Point mutants of a minibinder against an HTH gntR-type domain-containing protein

The target was an HTH gntR-type domain-containing protein from Micromonosporaceae.

Target sequence: MPIEPHLDRVLRLIRENIAAGTWPPGHKLPTHRQLAEEYGVGMTTIRQAVLLLRTTGELNGHQGVGVFVPDKG

Starting binder sequence: GPSSNADLREWLALERQYLAWKARVLAEVAELEKRFRDDPAFIFAKLLVLDIFGELDDAFANGIRTGKFDLAEMRNHLADARRQYRIIIRPFEQ

Co-folded model of the target and the binder:
Amino acid sequence: MPIEPHLDRVLRLIRENIAAGTWPPGHKLPTHRQLAEEYGVGMTTIRQAVLLLRTTGELNGHQGVGVFVPDKG
Amino acid sequence: GPSSNADLREWLALERQYLAWKARVLAEVAELEKRFRDDPAFIFAKLLVLDIFGELDDAFANGIRTGKFDLAEMRNHLADARRQYRIIIRPFEQ
């Protein structure tokens, strides 16, 4: 397997949790700090990944409330 | 308990430190914007910085709203924010 950059790996892992239903619609994600610890990356990498996924609509973010998997509508 | 006057005073002092740092960061970003306004990487970096500030603004406000002043956690949050800023902005520094 080619070496996977930290950002790409975080994006893949988050998408896998969503696709597998481990994080179902409406699920609140762990905090940026918790994800950084879990995935062994810096918080900046998590912030980058989460911001990208929010801009694509794959995650919802609410300042002070958390980051969530969107409802299927 | 967790709403002591000492805890509140220390919370507000920490918020003042945060706001001073935020002001310095915004001034630095404004200077960099003169050079990088139309650079897509800089535009995204600025969004990341604003996202950090939104989280900190909300965290400080939440302590006031709830009366829960977890000072150790807030200091860690602020330290993490400062480290993230340096990483985000480093590609645009000389």
């Amino acid at each position: 397997m080619p070496i996977e950059p930290h950002l790409d790996r975080v994006l893949r892992l988050i998408r896998e949790n969503i696709a597998a239903g481990t994080w179902p619609p409406g699920h609140k994600l762990p905090t940026h700090r918790q994800l950084a610890e879990e995935y062994g990356v810096g918080m900046t990498t998590i912030r980058q990944a989460v911001l990208l996924l929010r801009t694509t609509g794959e995650l919802n973010g609410h300042q002070g409330v958390g980051v969530f998997v969107p409802d299927k509508g | 308990g967790p709403s002591s006057n000492a805890d509140l005073r220390e919370w507000l002092a920490l918020e003042r430190q945060y706001l001073a740092w935020k002001a310095r960061v915004l001034a630095e970003v404004a200077e960099l914007e003169k050079r990088f306004r139309d650079d897509p990487a800089f535009i995204f970096a600025k969004l990341l910085v604003l996202d950090i500030f939104g989280e900190l603004d909300d965290a400080f406000a939440n302590g006031i709203r709830t009366g829960k002043f977890d000072l150790a956690e807030m200091r860690n949050h602020l330290a993490d924010a400062r480290r993230q800023y340096r990483i985000i902005i480093r590609p645009f520094e000389q």

All structures and binding outcomes reported here were computed, and none was measured.

1. Mutation of binder phenylalanine 44 to tryptophan was expected to leave binding about as it was. Phe44, in the binder's second helix, lay against target Gln48, Leu51 and Leu52. The larger indole kept both leucines, gave up Gln48 and reached target Met1 and Thr55. Either aromatic ring seemed able to cover this largely hydrophobic patch, and the starting design remained the incumbent, the best design so far and the parent of the next mutant.

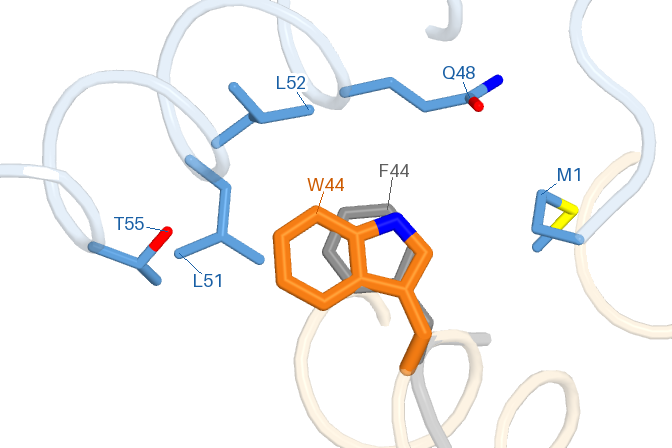
Phenylalanine 44 to tryptophan, with the old side chain in gray, the new one in orange and target Met1, Gln48, Leu51, Leu52 and Thr55 in blue. Here and below, any dashes link polar atoms that lie close in one sampled model; the text follows the consensus of the predictions, so the two can differ.

2. The model output for isoleucine 88 to asparagine was severely impaired binding. Ile88, in the binder's third helix, had rested on target Thr44, whereas the mutant could not be placed on the target with confidence. A polar amide may have been a poor substitute for that nonpolar contact, and asparagine is also less suited to a helix.

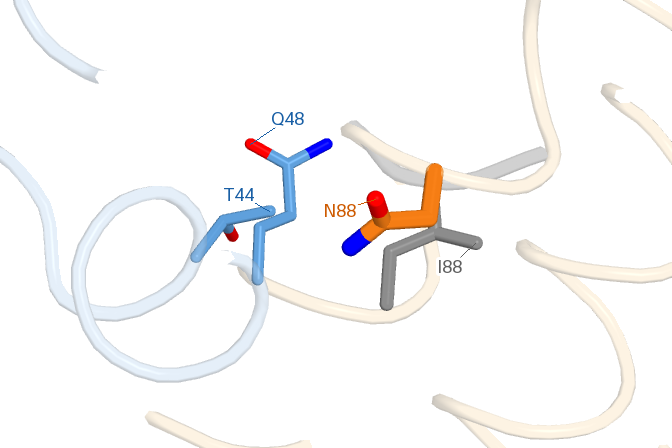
Isoleucine 88 to asparagine, overlaid on the incumbent's pose, with target Thr44 and Gln48.

3. With glutamate 55 changed to arginine, the predicted interaction with the target suffered greatly. Glu55, in the binder's second helix, had formed a salt bridge with target Arg47, and no reliable complex emerged for the mutant. Reversing the charge probably turned an attraction into a repulsion between two arginines.

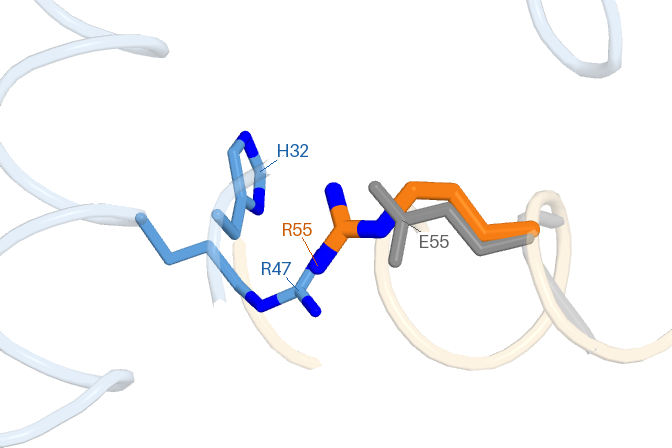
Glutamate 55 to arginine, overlaid on the incumbent's pose, with target His32 and Arg47.

4. When the binder underwent mutation of glutamate 55 to histidine, its complex was predicted to form far less readily. The binding mode again became uncertain. Histidine is mostly uncharged at neutral pH, so the result suggested that losing the acidic partner of target Arg47 was damaging even without a charge reversal.

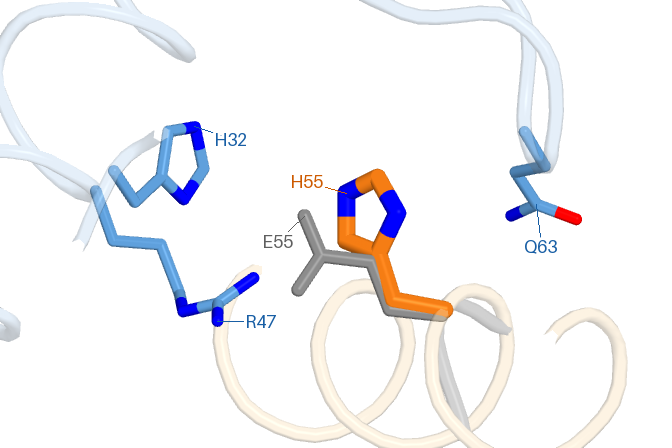
Glutamate 55 to histidine, superposed on the incumbent's pose, with target His32, Arg47 and Gln63.

5. Glutamine 84 to asparagine was predicted to come out far behind the incumbent. From the binder's third helix, Gln84 had contacted target Met43 and Thr44 and made a hydrogen bond to target Arg47. The mutant had no well-defined position on the target. Asparagine retains the amide but is one methylene shorter, which suggested that reach mattered here.

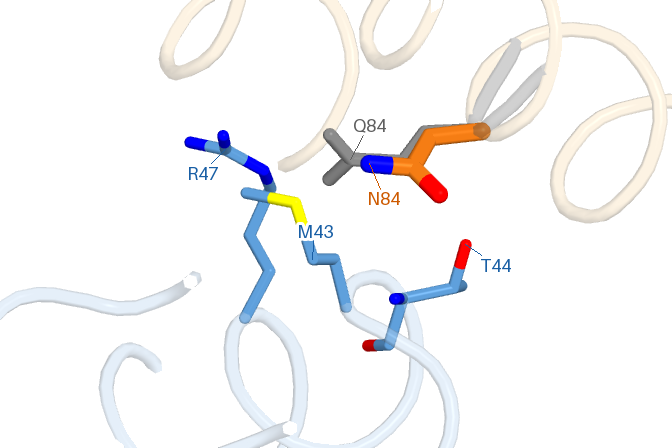
Glutamine 84 to asparagine, overlaid on the incumbent's pose, with target Met43, Thr44 and Arg47.

6. Checked in silico, leucine 47 to tyrosine looked like a major downgrade. Binder Leu47, in the second helix, had only grazed target Leu51, yet its replacement left the docking uncertain. So slight a contact did not explain the loss, although the bulkier ring may have been hard to accommodate.

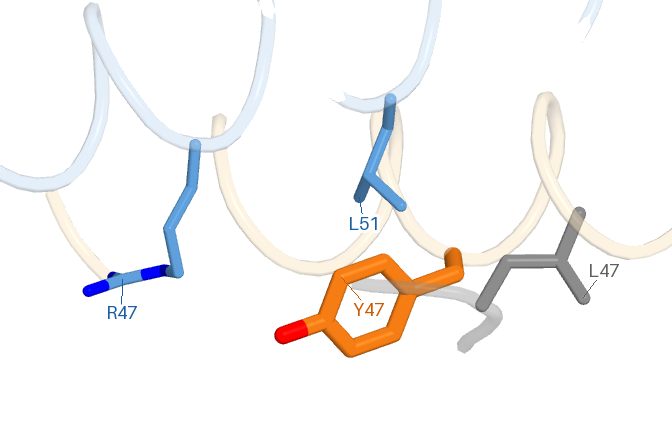
Binder leucine 47 to tyrosine, with target Arg47 and Leu51.

7. Leucine 48 to phenylalanine was expected to make little difference to binding. Binder Leu48, in the second helix, sat against target Arg47, Gln48 and Leu51. The ring kept the first two and exchanged Leu51 for target Thr44, while binder Ile88 gained a contact with target Gln48. The site apparently accepted a larger hydrophobic group without profiting from it, and leucine was retained.

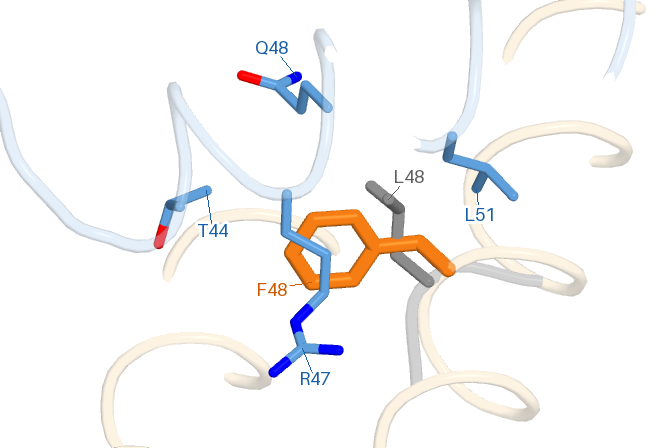
Binder leucine 48 to phenylalanine, with target Thr44, Arg47, Gln48 and Leu51.

8. For glutamate 55 to glutamine, the model returned greatly impaired binding. Glutamine has nearly the shape of glutamate and can form hydrogen bonds, but it cannot reproduce the salt bridge to target Arg47, and no dependable bound arrangement was found. This close comparison pointed to the negative charge as the important property.

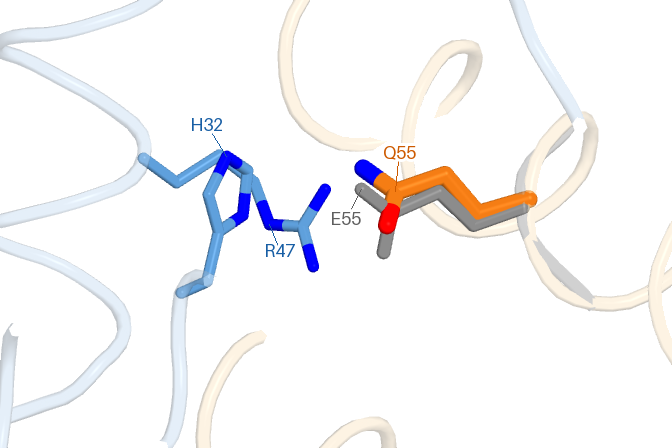
Glutamate 55 to glutamine, superposed on the incumbent's pose, with target His32 and Arg47.

9. The modelled interaction between the target and the aspartate 58 to glutamine mutant suffered heavily. Asp58, in the binder's second helix, had lain against Gly64 in a target loop, and the mutant could not be docked with any certainty. Because glycine presents only backbone, a longer side chain may have found little room against this loop.

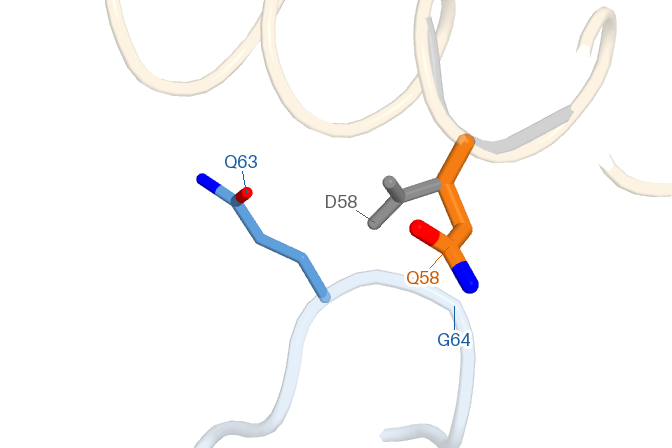
Aspartate 58 to glutamine, overlaid on the incumbent's pose, with target Gln63 and Gly64.

10. With glycine 54 mutated to histidine, the complex was predicted to form much less readily. Binder Gly54, one helical turn before Asp58, had made only glancing contact with Gln63 in the same target loop. The mutant's placement was unreliable, possibly because the imidazole ring occupied space needed for the helix to approach the target.

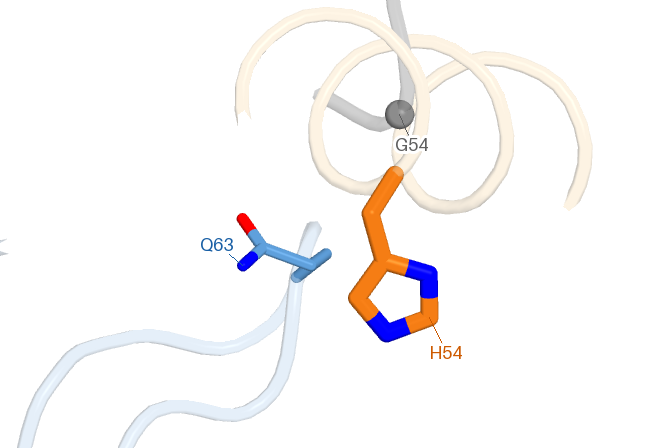
Binder glycine 54 to histidine, with target Gln63.

11. Isoleucine 52 to tryptophan was expected to fall far behind the incumbent if tested. Binder Ile52, in the second helix, had leaned on target Arg47, and no convincing complex was obtained after the mutation. That arginine was also met by binder Leu48, Asp51, Glu55 and Gln84, so an indole probably overcrowded its surroundings.

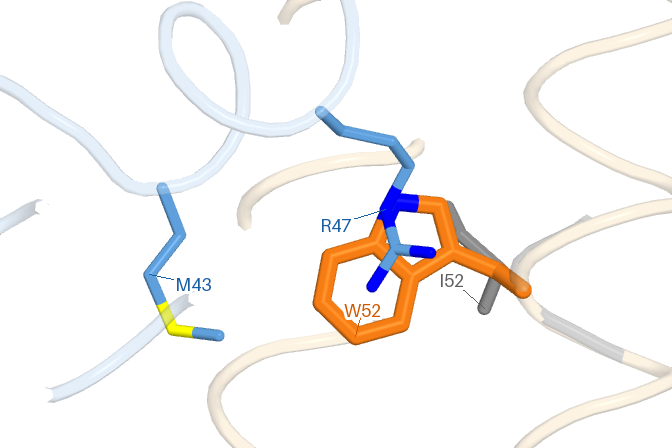
Binder isoleucine 52 to tryptophan, superposed on the incumbent's pose, with target Met43 and Arg47.

12. Examined computationally, aspartate 58 to glycine looked like a major upgrade. Where binder Asp58 had pressed against target Gly64, Gly58 only brushed target Gln63 and Gly64. Together with the glutamine result, this suggested that a side chain here obstructed the loop, and removing the carboxylate may also have spared the cost of partly burying a charge. The mutant became the incumbent, and Gly58 was carried forward.

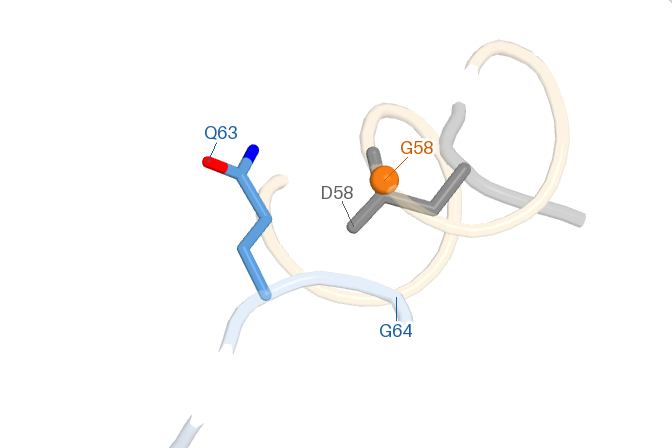
Aspartate 58 to glycine, with target Gln63 and Gly64.

13. Isoleucine 87 to glutamate was expected to improve binding. Ile87, in the binder's third helix, had rested against target Thr44. Glu87 preserved that contact and added a hydrogen bond to the threonine, although binder Ile88 no longer lay against it. Giving Thr44 a polar partner apparently outweighed the lost packing, and this mutant, carrying both Gly58 and Glu87, became the incumbent.

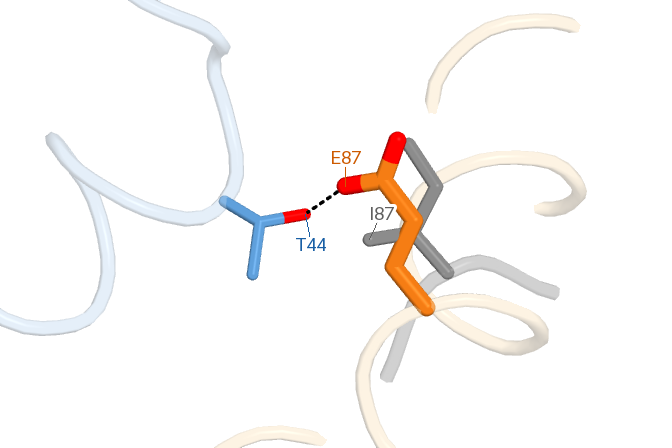
Isoleucine 87 to glutamate, with target Thr44.

14. The model output for asparagine 76 to leucine was essentially unaltered binding. Asn76, in the binder's third helix, scarcely reached target Arg33. Leucine made fuller contact with that arginine, and binder Ile88 regained its contact with target Thr44. The added packing brought no evident benefit, perhaps because position 76 lay at the rim of the interface, and the mutation was not kept.

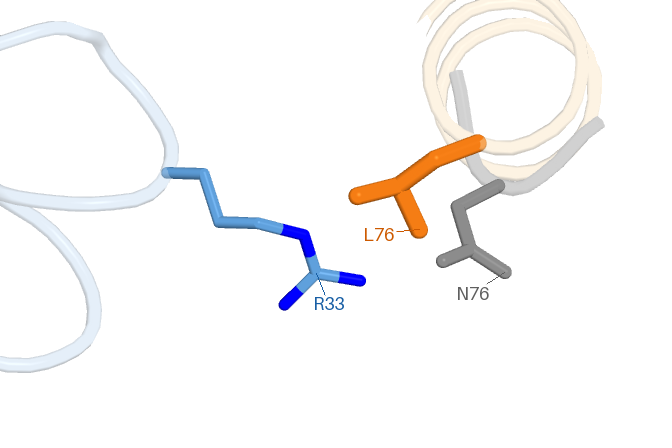
Asparagine 76 to leucine, with target Arg33.

15. In the aspartate 80 to leucine mutant, the computed interaction with the target suffered severely. Asp80, in the binder's third helix, had formed a salt bridge with target Arg33 and contacted target Met43. Leucine kept only the methionine contact, and binder Phe44 also lost its contact with target Gln48. Hydrophobic packing on Met43 seemed unable to compensate for the missing charge pair.

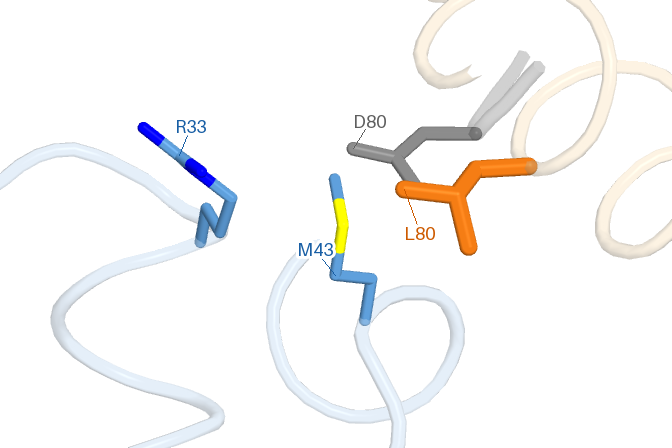
Aspartate 80 to leucine, with target Arg33 and Met43.

16. After mutation of aspartate 51 to tryptophan, the complex was predicted to form far less readily. From the second helix, binder Asp51 had made salt bridges to target Arg47 and Arg54, whereas the mutant lacked a trustworthy binding mode. The mutation removed a charge and added considerable bulk at once, and either could have been responsible.

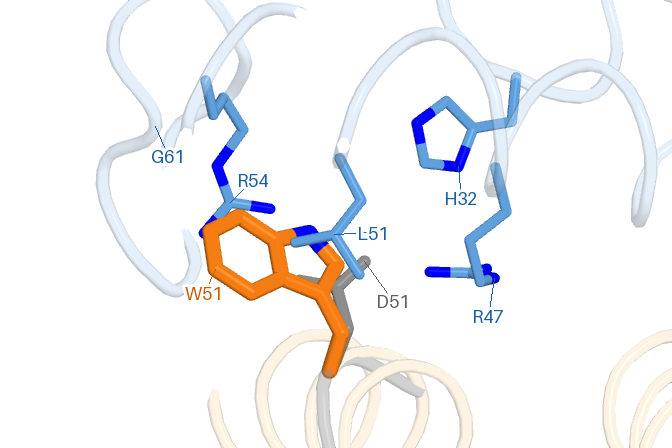
Binder aspartate 51 to tryptophan, overlaid on the incumbent's pose, with target His32, Arg47, Leu51, Arg54 and Gly61.

17. Glutamine 84 to leucine was predicted to trail the incumbent by a wide margin. Leucine could in principle pack against target Met43 and Thr44, but it could not replace the side-chain hydrogen bond to target Arg47, and the bound geometry became uncertain. Taken with the asparagine mutant, this implied that binder position 84 needed both a polar tip and the length to deliver it.

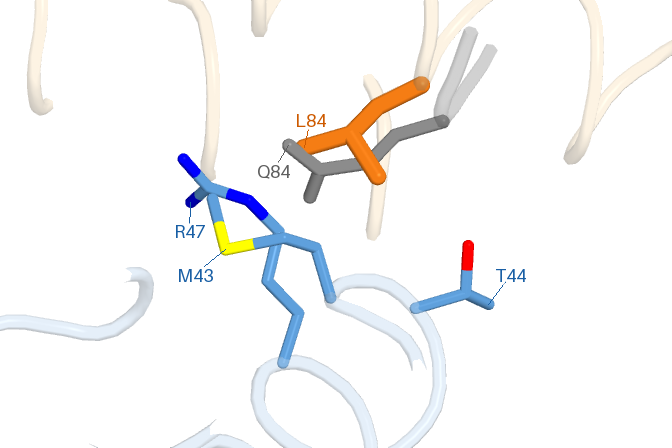
Glutamine 84 to leucine, with target Met43, Thr44 and Arg47.

18. Assessed in silico, phenylalanine 44 to glutamine appeared to be a large downgrade. Without the binder's ring over target Gln48, Leu51 and Leu52, no reliable placement was found. Since tryptophan had been tolerated here, the two leucines probably called for a broad nonpolar surface, which a flexible amide could not supply.

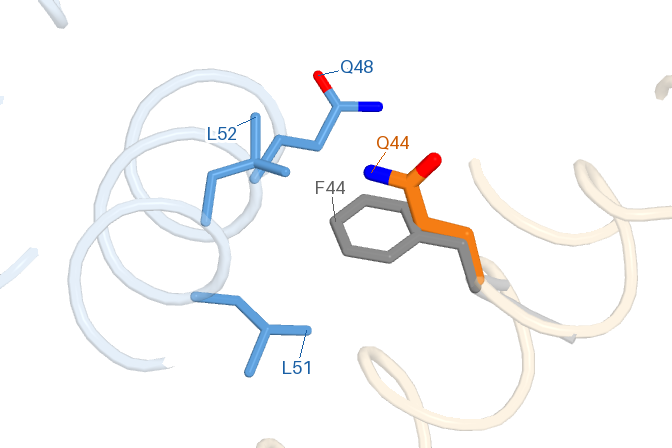
Phenylalanine 44 to glutamine, superposed on the incumbent's pose, with target Gln48, Leu51 and Leu52.

19. Glutamate 55 to glutamine, now made alongside Gly58 and Glu87, was expected to weaken binding greatly. This time the mutant could be placed on the target, but the salt bridge gave way to marginal contacts with target Arg47, Arg54 and Gly64. The gains elsewhere in the binder had apparently not relieved the need for a negative charge here, and the incumbent stood.

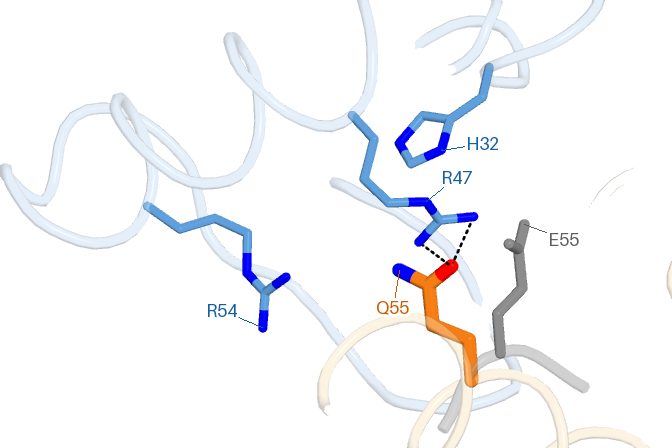
Glutamate 55 to glutamine, with target His32, Arg47 and Arg54.

The best design overall was mutant 13, which combined aspartate 58 to glycine with isoleucine 87 to glutamate. It was predicted to bind far better than the starting design, and its interface was modelled with confidence.

Final binder sequence: GPSSNADLREWLALERQYLAWKARVLAEVAELEKRFRDDPAFIFAKLLVLDIFGELDGAFANGIRTGKFDLAEMRNHLADARRQYREIIRPFEQ

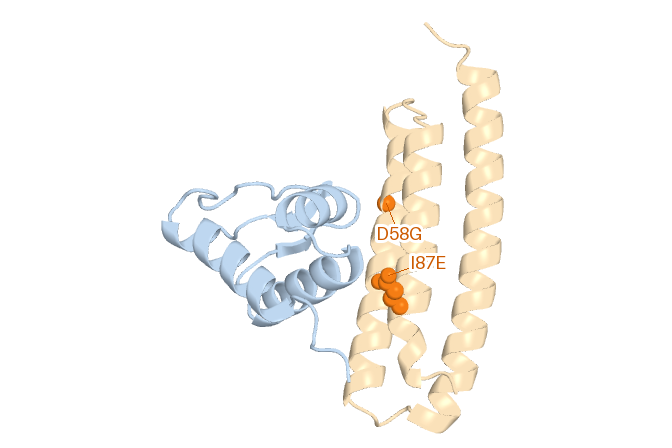
The whole final complex, with the target in pale blue, the binder in pale orange and the changed binder residues, Gly58 and Glu87, as orange spheres.

The predictions favored a binder that met the target's arginines with acidic side chains: Asp51 against target Arg47 and Arg54, Glu55 against Arg47, and Asp80 against Arg33. Target Arg47 appeared central, since it also received packing from binder Leu48 and Ile52 and a hydrogen bond from binder Gln84. Over target Leu51 and Leu52, the models favored an aromatic residue at binder position 44, either phenylalanine or tryptophan, while leucine and phenylalanine served about equally at position 48. They preferred glutamate to isoleucine at binder position 87, where it could hydrogen bond to target Thr44, and glycine at binder positions 54 and 58, opposite the target loop containing Gln63 and Gly64.

The predictions disfavored removing the binder's negative charge at position 51, 55 or 80, and shortening Gln84 or making it nonpolar. They also weighed against polar amides in place of binder Phe44 or Ile88, large aromatic rings at binder positions 47 and 52, and sizeable side chains facing the target loop, where leaving room appeared more valuable than making contact.